# Nanobody design against a SpoIIAA-like protein

The target was a SpoIIAA-like protein from Pseudomonadota, possibly a single domain of a longer chain. The site lay mainly on two helical stretches, one bearing acidic and nonpolar side chains, the other valines, an arginine and a tyrosine.

Target sequence: MSVRFTIDHAARFVHAVAEGVCTLKDLEDYLDQIVVQGAMPYRKLWDCSQAKYQYTDADVMEVGARVSVYANMDPRGPIAIVATSPSTIEASLRFANLGGAKRPVKVFSTEAEARRWLFSQPEN

Starting nanobody (VHH): QVQLVESGGGLVQAGDSLRLSCAASGRTSRPLAVGWFRQALGKEREFVAVILWLFGTTYYTDSVKGRFTISRDNAKNTVYLQMNSLKPEDTAVYYCARLVNVPGSDQYDPSSYDYWGQGTQVTVSS

Predicted complex (target, then binder):
Amino acid sequence: MSVRFTIDHAARFVHAVAEGVCTLKDLEDYLDQIVVQGAMPYRKLWDCSQAKYQYTDADVMEVGARVSVYANMDPRGPIAIVATSPSTIEASLRFANLGGAKRPVKVFSTEAEARRWLFSQPEN
Amino acid sequence: QVQLVESGGGLVQAGDSLRLSCAASGRTSRPLAVGWFRQALGKEREFVAVILWLFGTTYYTDSVKGRFTISRDNAKNTVYLQMNSLKPEDTAVYYCARLVNVPGSDQYDPSSYDYWGQGTQVTVSS
Repeated sequence: MSVRFTIDHAARFVHAVAEGVCTLKDLEDYLDQIVVQGAMPYRKLWDCSQAKYQYTDADVMEVGARVSVYANMDPRGPIAIVATSPSTIEASLRFANLGGAKRPVKVFSTEAEARRWLFSQPEN
Repeated sequence: QVQLVESGGGLVQAGDSLRLSCAASGRTSRPLAVGWFRQALGKEREFVAVILWLFGTTYYTDSVKGRFTISRDNAKNTVYLQMNSLKPEDTAVYYCARLVNVPGSDQYDPSSYDYWGQGTQVTVSS
């Protein structure tokens, strides 16, 4: 499994780690869980530092269209992304902006800085 | 407003297969998930299988992995549980459940589900 994640309902926090080749199915599995568990408004920490993505812009657009059907009245929570390579940063930001989402998104080179920023954001 | 009707249960021999159906009718909003649960005599209702609706991701309790398959037919508003290699330990009343409202728990927890069918009996003799 190239994407591992935990959803902490008490803390309203999602921690996801993407390692190796991440497929469209990995993205879909993650989003299925975020939606069914009501974690769309949670703070999200994405560690993408070891990730390579294997899907197209068209795939991302289709996923975004499906997510937008379930886009409810709840605002989407902020995302802190840990990534250093330009290609990984670009791919992670594209995923974070699925379905025209408007929410705080910021990229960091370390998990520590990402966590500090993420928990300084207002709670939804 | 949503009615769930399970069917396909019965008495079978160990090693046989059954296919359960869960048909949804009435005012059918799009669910977040549809699950199968079972309750053996004298036991608590337990998770068997779930299909998440957005992308169709499936999960199974360990004791049925490789033997049971959950699937859906959106055109018929029906979810299926194909049960192969049945064992006497699979004997239970099987319930389908529909998760529509965002829960405060996960999809394995019966309390997360908003609508329940009345159940169908599956009895597996040795």

Both chains are numbered sequentially, without an antibody numbering scheme. All structures and outcomes were computed, not measured. Each variant was built on and compared with the template, meaning the best design at that point.

## Isoleucine for Leu54, leucine for Phe55

Isoleucine went in place of Leu54 and leucine in place of Phe55, both in the binder's CDR2. Leu54 had rested against target Val35, Arg66, Val67 and Tyr70, and Phe55 against Glu28, Leu31, Asp32, Val63 and Arg66. Predicted affinity declined sharply from the template. No reliable pose emerged, and either replacement could have disturbed the fit between the helices.

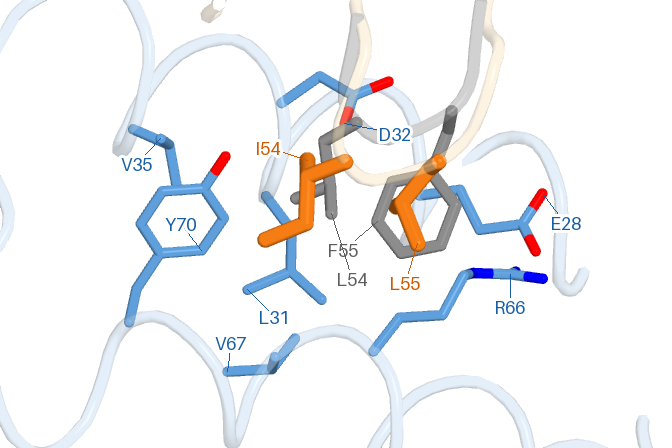
Isoleucine at 54 and leucine at 55 near target Leu31, Asp32, Arg66 and Tyr70, with old side chains gray, new ones orange and target residues blue. Each close-up shows one of several predicted models, with close polar atoms joined by dashes; only those that persist from model to model count as bonds in the text.

## Tyrosine for Phe55

Tyrosine in place of Phe55 added a hydroxyl to the ring that lay against target Leu31 and Val63. For this variant, modelled affinity fell steeply. The complex could not be placed with confidence; the hydroxyl may have lacked room or a polar partner.

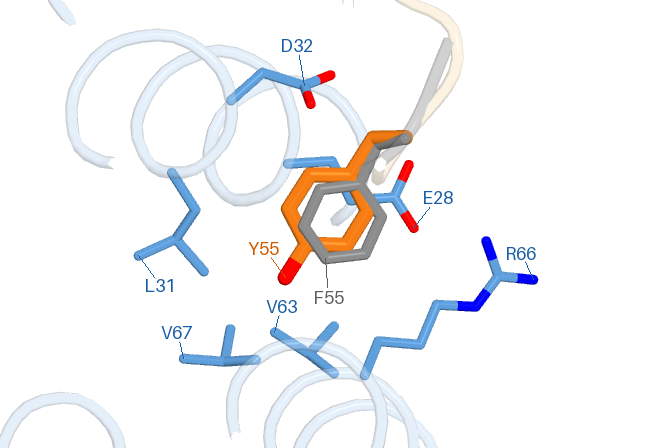
Tyrosine at 55, laid onto the template's pose, with target Glu28, Leu31, Val63 and Arg66.

## Lysine for Leu52

Lysine was put in place of CDR2 Leu52, which had contacted target Asp32, Gln33 and Val36. Introducing it lowered predicted affinity and left the pose uncertain. Despite the nearby aspartate, a flexible, charged side chain probably covered Val36 less well than leucine.

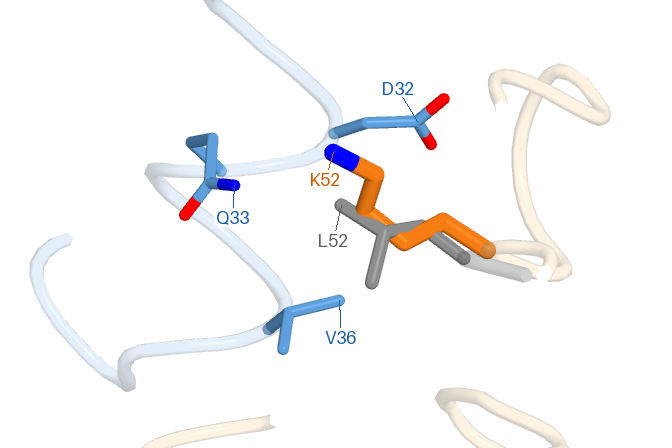
Lysine at 52 with target Asp32, Gln33 and Val36.

## Aspartate for Leu52

Aspartate in place of Leu52 brought a short, acidic side chain to the same patch around target Asp32 and Val36. It was expected to lower affinity greatly, and gave no dependable pose. Repulsion from Asp32 plausibly compounded the loss of nonpolar packing.

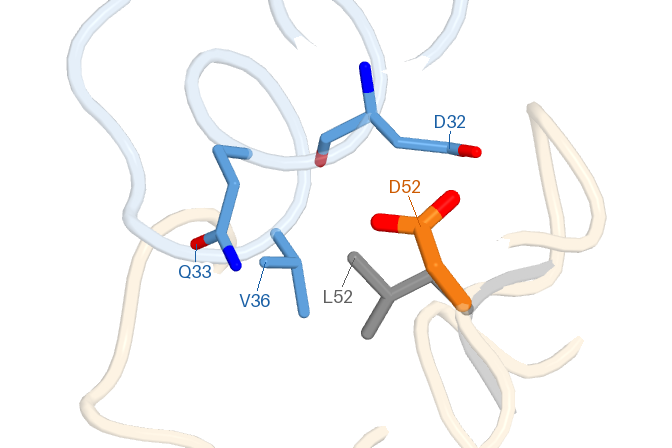
Aspartate at 52, laid onto the template's pose, with target Asp32, Gln33 and Val36.

## Glycine for Leu52, asparagine for Pro103

Glycine in place of Leu52 removed the side chain over target Val36, while asparagine replaced CDR3 Pro103, which had only grazed Val36 and Gln37. The prediction was a large decline, with no settled pose. Losing leucine's packing would fit the other results at 52, although the asparagine may have contributed.

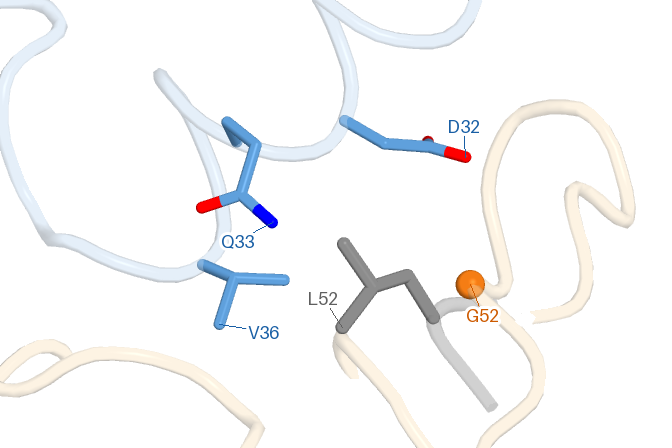
Glycine at 52 with target Asp32, Gln33 and Val36.

## Tryptophan for Phe55

Tryptophan in place of Phe55 enlarged the ring lying among target Glu28, Leu31, Val63 and Arg66. For this variant, computed affinity dropped far below the template's, and the pose was unresolved. Together with the tyrosine result, this suggested a space closely matched to phenylalanine.

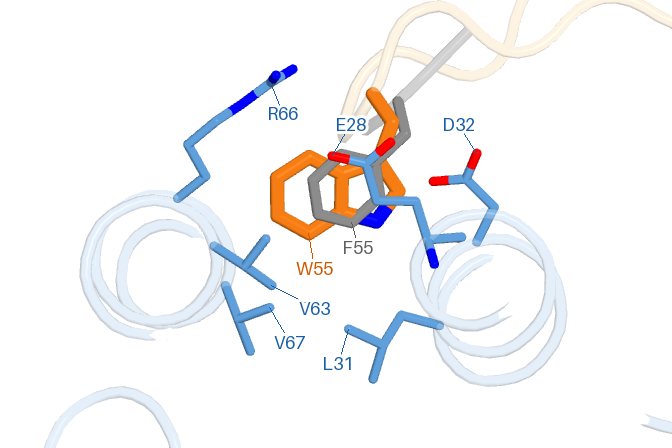
Tryptophan at 55 with target Glu28, Leu31, Val63 and Arg66.

## Glycine for Leu52, tyrosine for Gln107

Glycine in place of Leu52 was paired with tyrosine in place of CDR3 Gln107. Both old residues had touched target Val36, and the glutamine had hydrogen-bonded to Gln33 and Gln37. Introducing the pair greatly lowered predicted affinity. No trustworthy pose remained, and lost packing, lost hydrogen bonds or both could have been responsible.

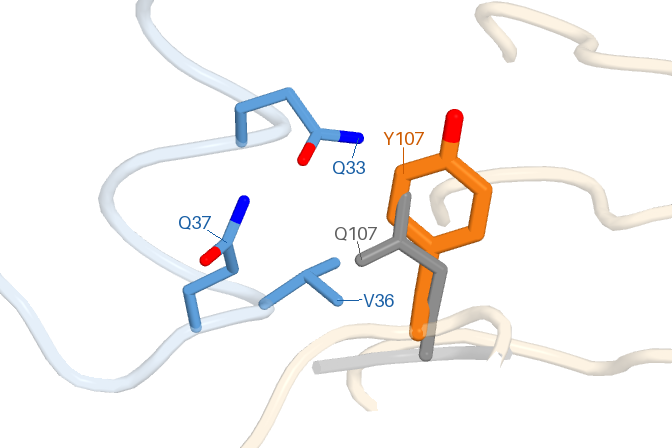
Tyrosine at 107 with target Gln33, Val36 and Gln37.

## Valine for Gly104, glycine for Ser105

In CDR3, valine went in place of Gly104 and glycine in place of Ser105. Both had brushed target His9, and the serine also Gln37. The pair was expected to leave affinity about intact, and the template was kept. Neither new residue held a steady contact, and binder Gln107 lost its packing on Val36 and its bond to Gln37, suggesting that those contacts mattered little.

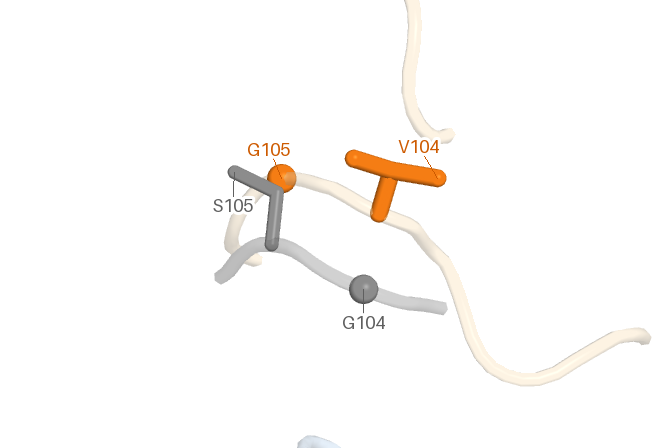
Valine at 104 and glycine at 105, with no target residue near enough to draw.

## Tyrosine for Leu54

Tyrosine in place of Leu54 put an aromatic ring where leucine had fitted among target Val35, Arg66, Val67 and Tyr70. Modelled affinity showed a steep decline, without a credible pose. The ring was probably too bulky for the space.

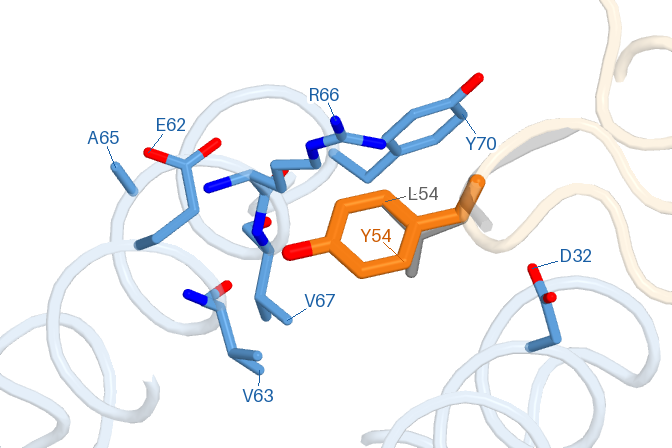
Tyrosine at 54, laid onto the template's pose, with target Asp32, Arg66, Val67 and Tyr70.

## Isoleucine for Leu54, histidine for Tyr59

Isoleucine in place of Leu54, beside target Val35, Val67 and Tyr70, came with histidine in place of CDR2 Tyr59, which had leaned on and hydrogen-bonded to Gln33. For this variant, predicted affinity rose, and it became the template.

Ile54 kept leucine's backbone hydrogen bonds to Asp32 and Arg66 and its packing except on Val67. His59 bonded to both Asp29 and Gln33, while framework Arg72 came near the like-charged target Arg66. Either replacement could have supplied the gain. Isoleucine's acceptance here also pointed to leucine at 55 as the likelier problem in the first variant.

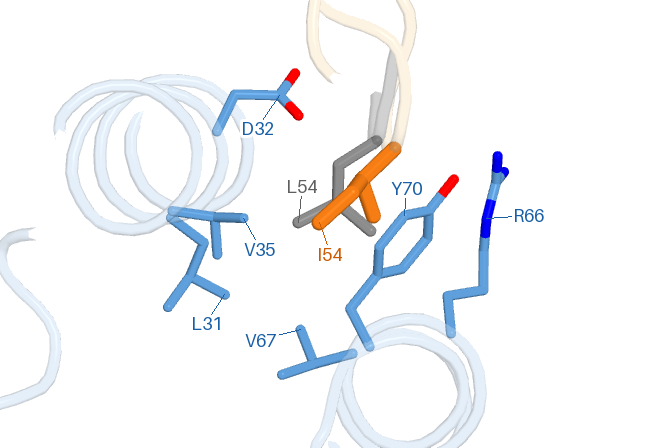
Isoleucine at 54 with target Asp32, Val35, Arg66 and Tyr70.

## Glycine for Ser105, phenylalanine for Asp106

Glycine went in place of Ser105, which had skimmed target His9 and Gln37, and phenylalanine in place of CDR3 Asp106, which had rested on Gln37. Introducing them lowered computed affinity sharply. The contacts were essentially unchanged and did not explain the drop. Glycine at 105 had been tolerated earlier, so phenylalanine was the likelier cause.

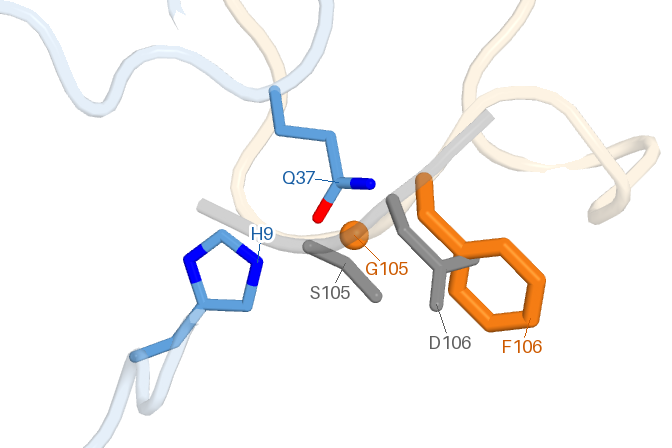
Glycine at 105 and phenylalanine at 106 with target His9 and Gln37.

## Lysine for Leu32, asparagine for Asp106

Lysine was put in place of CDR1 Leu32, which in this template touched target Tyr70 and Met73, and asparagine in place of Asp106, beside Gln37. The pair was expected to raise affinity, and both were carried forward.

Lys32 lay along Val35, Val36 and Tyr70 and formed a salt bridge with Asp74, while Asn106 made no lasting contact. Binder Arg30 gained Val69, Ile54 shifted from Val35 toward Val67 and Asp32, and the backbones of Ile54 and Phe55 lost their bonds to Asp32. Lysine's nonpolar stem and charged tip offered a plausible explanation, though removing a negative charge near an acidic site may also have helped.

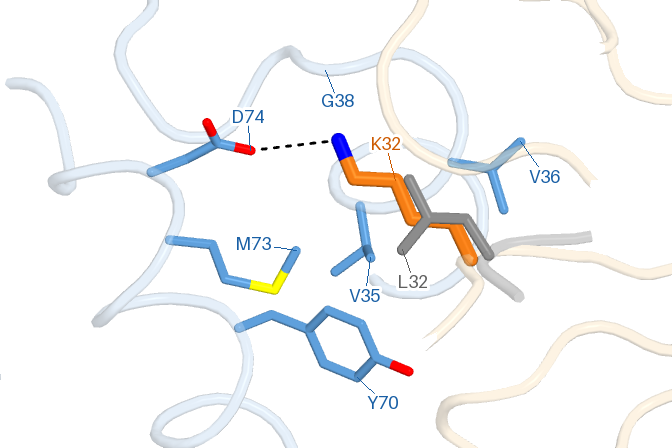
Lysine at 32 with target Val35, Val36, Tyr70 and Asp74.

## Isoleucine for Arg30, tyrosine for Gln107

Isoleucine went in place of CDR1 Arg30, which had lain on target Val69 and Tyr70, and tyrosine in place of Gln107, which had bonded to Gln33 and touched Val36. The prediction was a large decline from the template.

Ile30 scarcely reached arginine's partners, and Tyr107 met Gln33 without a hydrogen bond. Ile54 and Phe55 regained their backbone bonds to Asp32, which apparently did not compensate. Shorter reach at 30 and the lost bond at 107 were both possible causes.

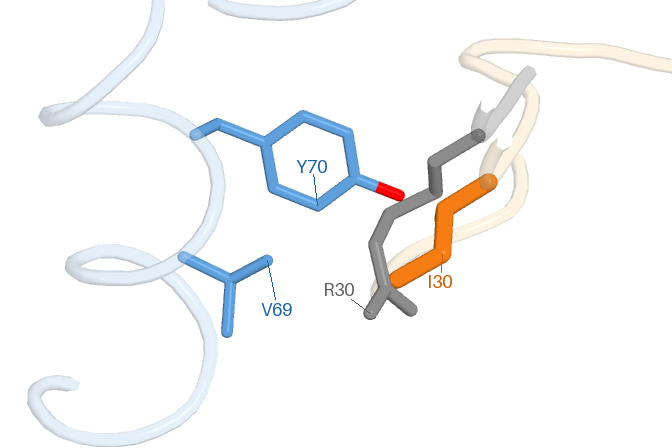
Isoleucine at 30 with target Val69 and Tyr70.

## Tyrosine for His59

Tyrosine in place of His59 restored the starting residue, at a point when histidine no longer had a steady target contact. For this variant, predicted affinity rose, and it became the template. Tyr59 only grazed target Asp29, too little to explain the gain. The result hinted that isoleucine had driven the earlier joint improvement, although the background had since changed.

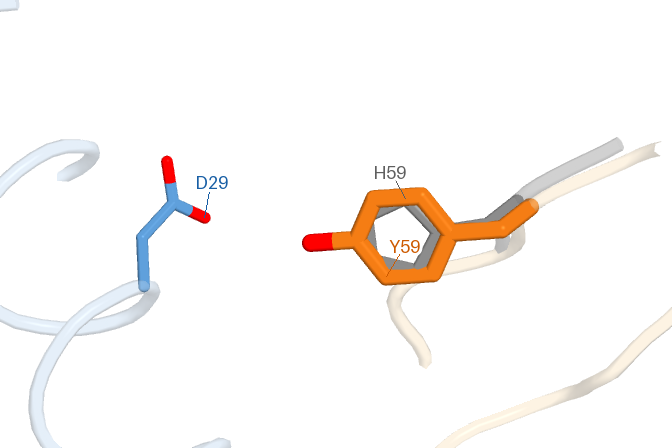
Tyrosine at 59 with target Asp29.

## Serine for Thr57, arginine for Pro103

Serine went in place of CDR2 Thr57, which had hydrogen-bonded to target Asp32, and arginine in place of Pro103, by then without a stable contact. Introducing them lowered modelled affinity.

Ser57 bonded to Asp29 and Asp32, and Ile54 and Phe55 recovered contacts with Val35 and Asp32 respectively, while Arg103 found no steady partner. However, binder Lys32 lost Val36 and its salt bridge to Asp74, and Arg30 lost Val69. These CDR1 losses may have outweighed the CDR2 gains, but could not be assigned to either replacement.

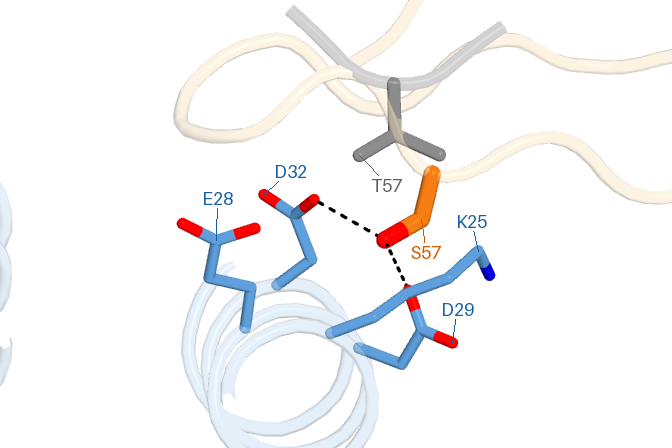
Serine at 57 with target Glu28, Asp29 and Asp32.

## The best design and what the target favored

The best design carried lysine in place of Leu32, isoleucine in place of Leu54 and asparagine in place of Asp106, with Tyr59 restored. Its predicted affinity was far above the starting design's, and its interface was modelled with moderate confidence.

Final sequence: QVQLVESGGGLVQAGDSLRLSCAASGRTSRPKAVGWFRQALGKEREFVAVILWIFGTTYYTDSVKGRFTISRDNAKNTVYLQMNSLKPEDTAVYYCARLVNVPGSNQYDPSSYDYWGQGTQVTVSS

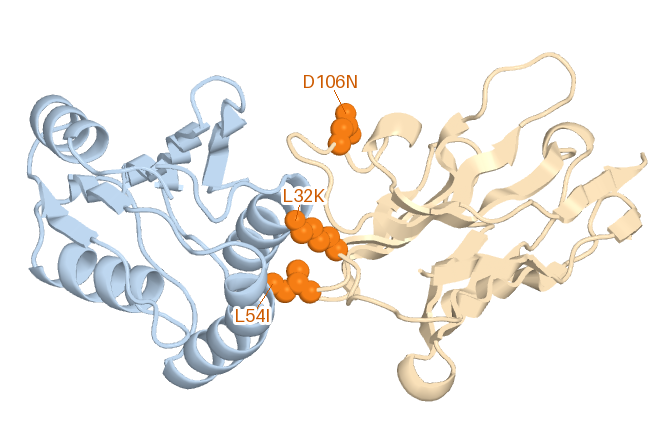
The final complex, with the target pale blue, the binder pale orange and side chains that differ from the start as orange spheres.

The predictions favored a closely fitted, nonpolar CDR2: leucine at 52 over target Val36, an aliphatic residue such as isoleucine at 54 against Val67 and Tyr70, and phenylalanine at 55 by Leu31 and Val63. In CDR1 they favored long, basic side chains, with Arg30 on Val69 and Tyr70 and Lys32 reaching Asp74, on either side of the backbone bond from Pro31 to Tyr70. Thr57 and Gln107 supplied hydrogen bonds to target Asp32 and Gln33, and tyrosine was preferred to histidine at 59. Support for the choices at 30, 32, 54, 57 and 107 came partly or wholly from paired replacements.

The predictions disfavored charge at 52, tyrosine at 54 and larger rings at 55. With less certainty, they also argued against glycine at 52, leucine at 55 and aromatic side chains at 106 or 107.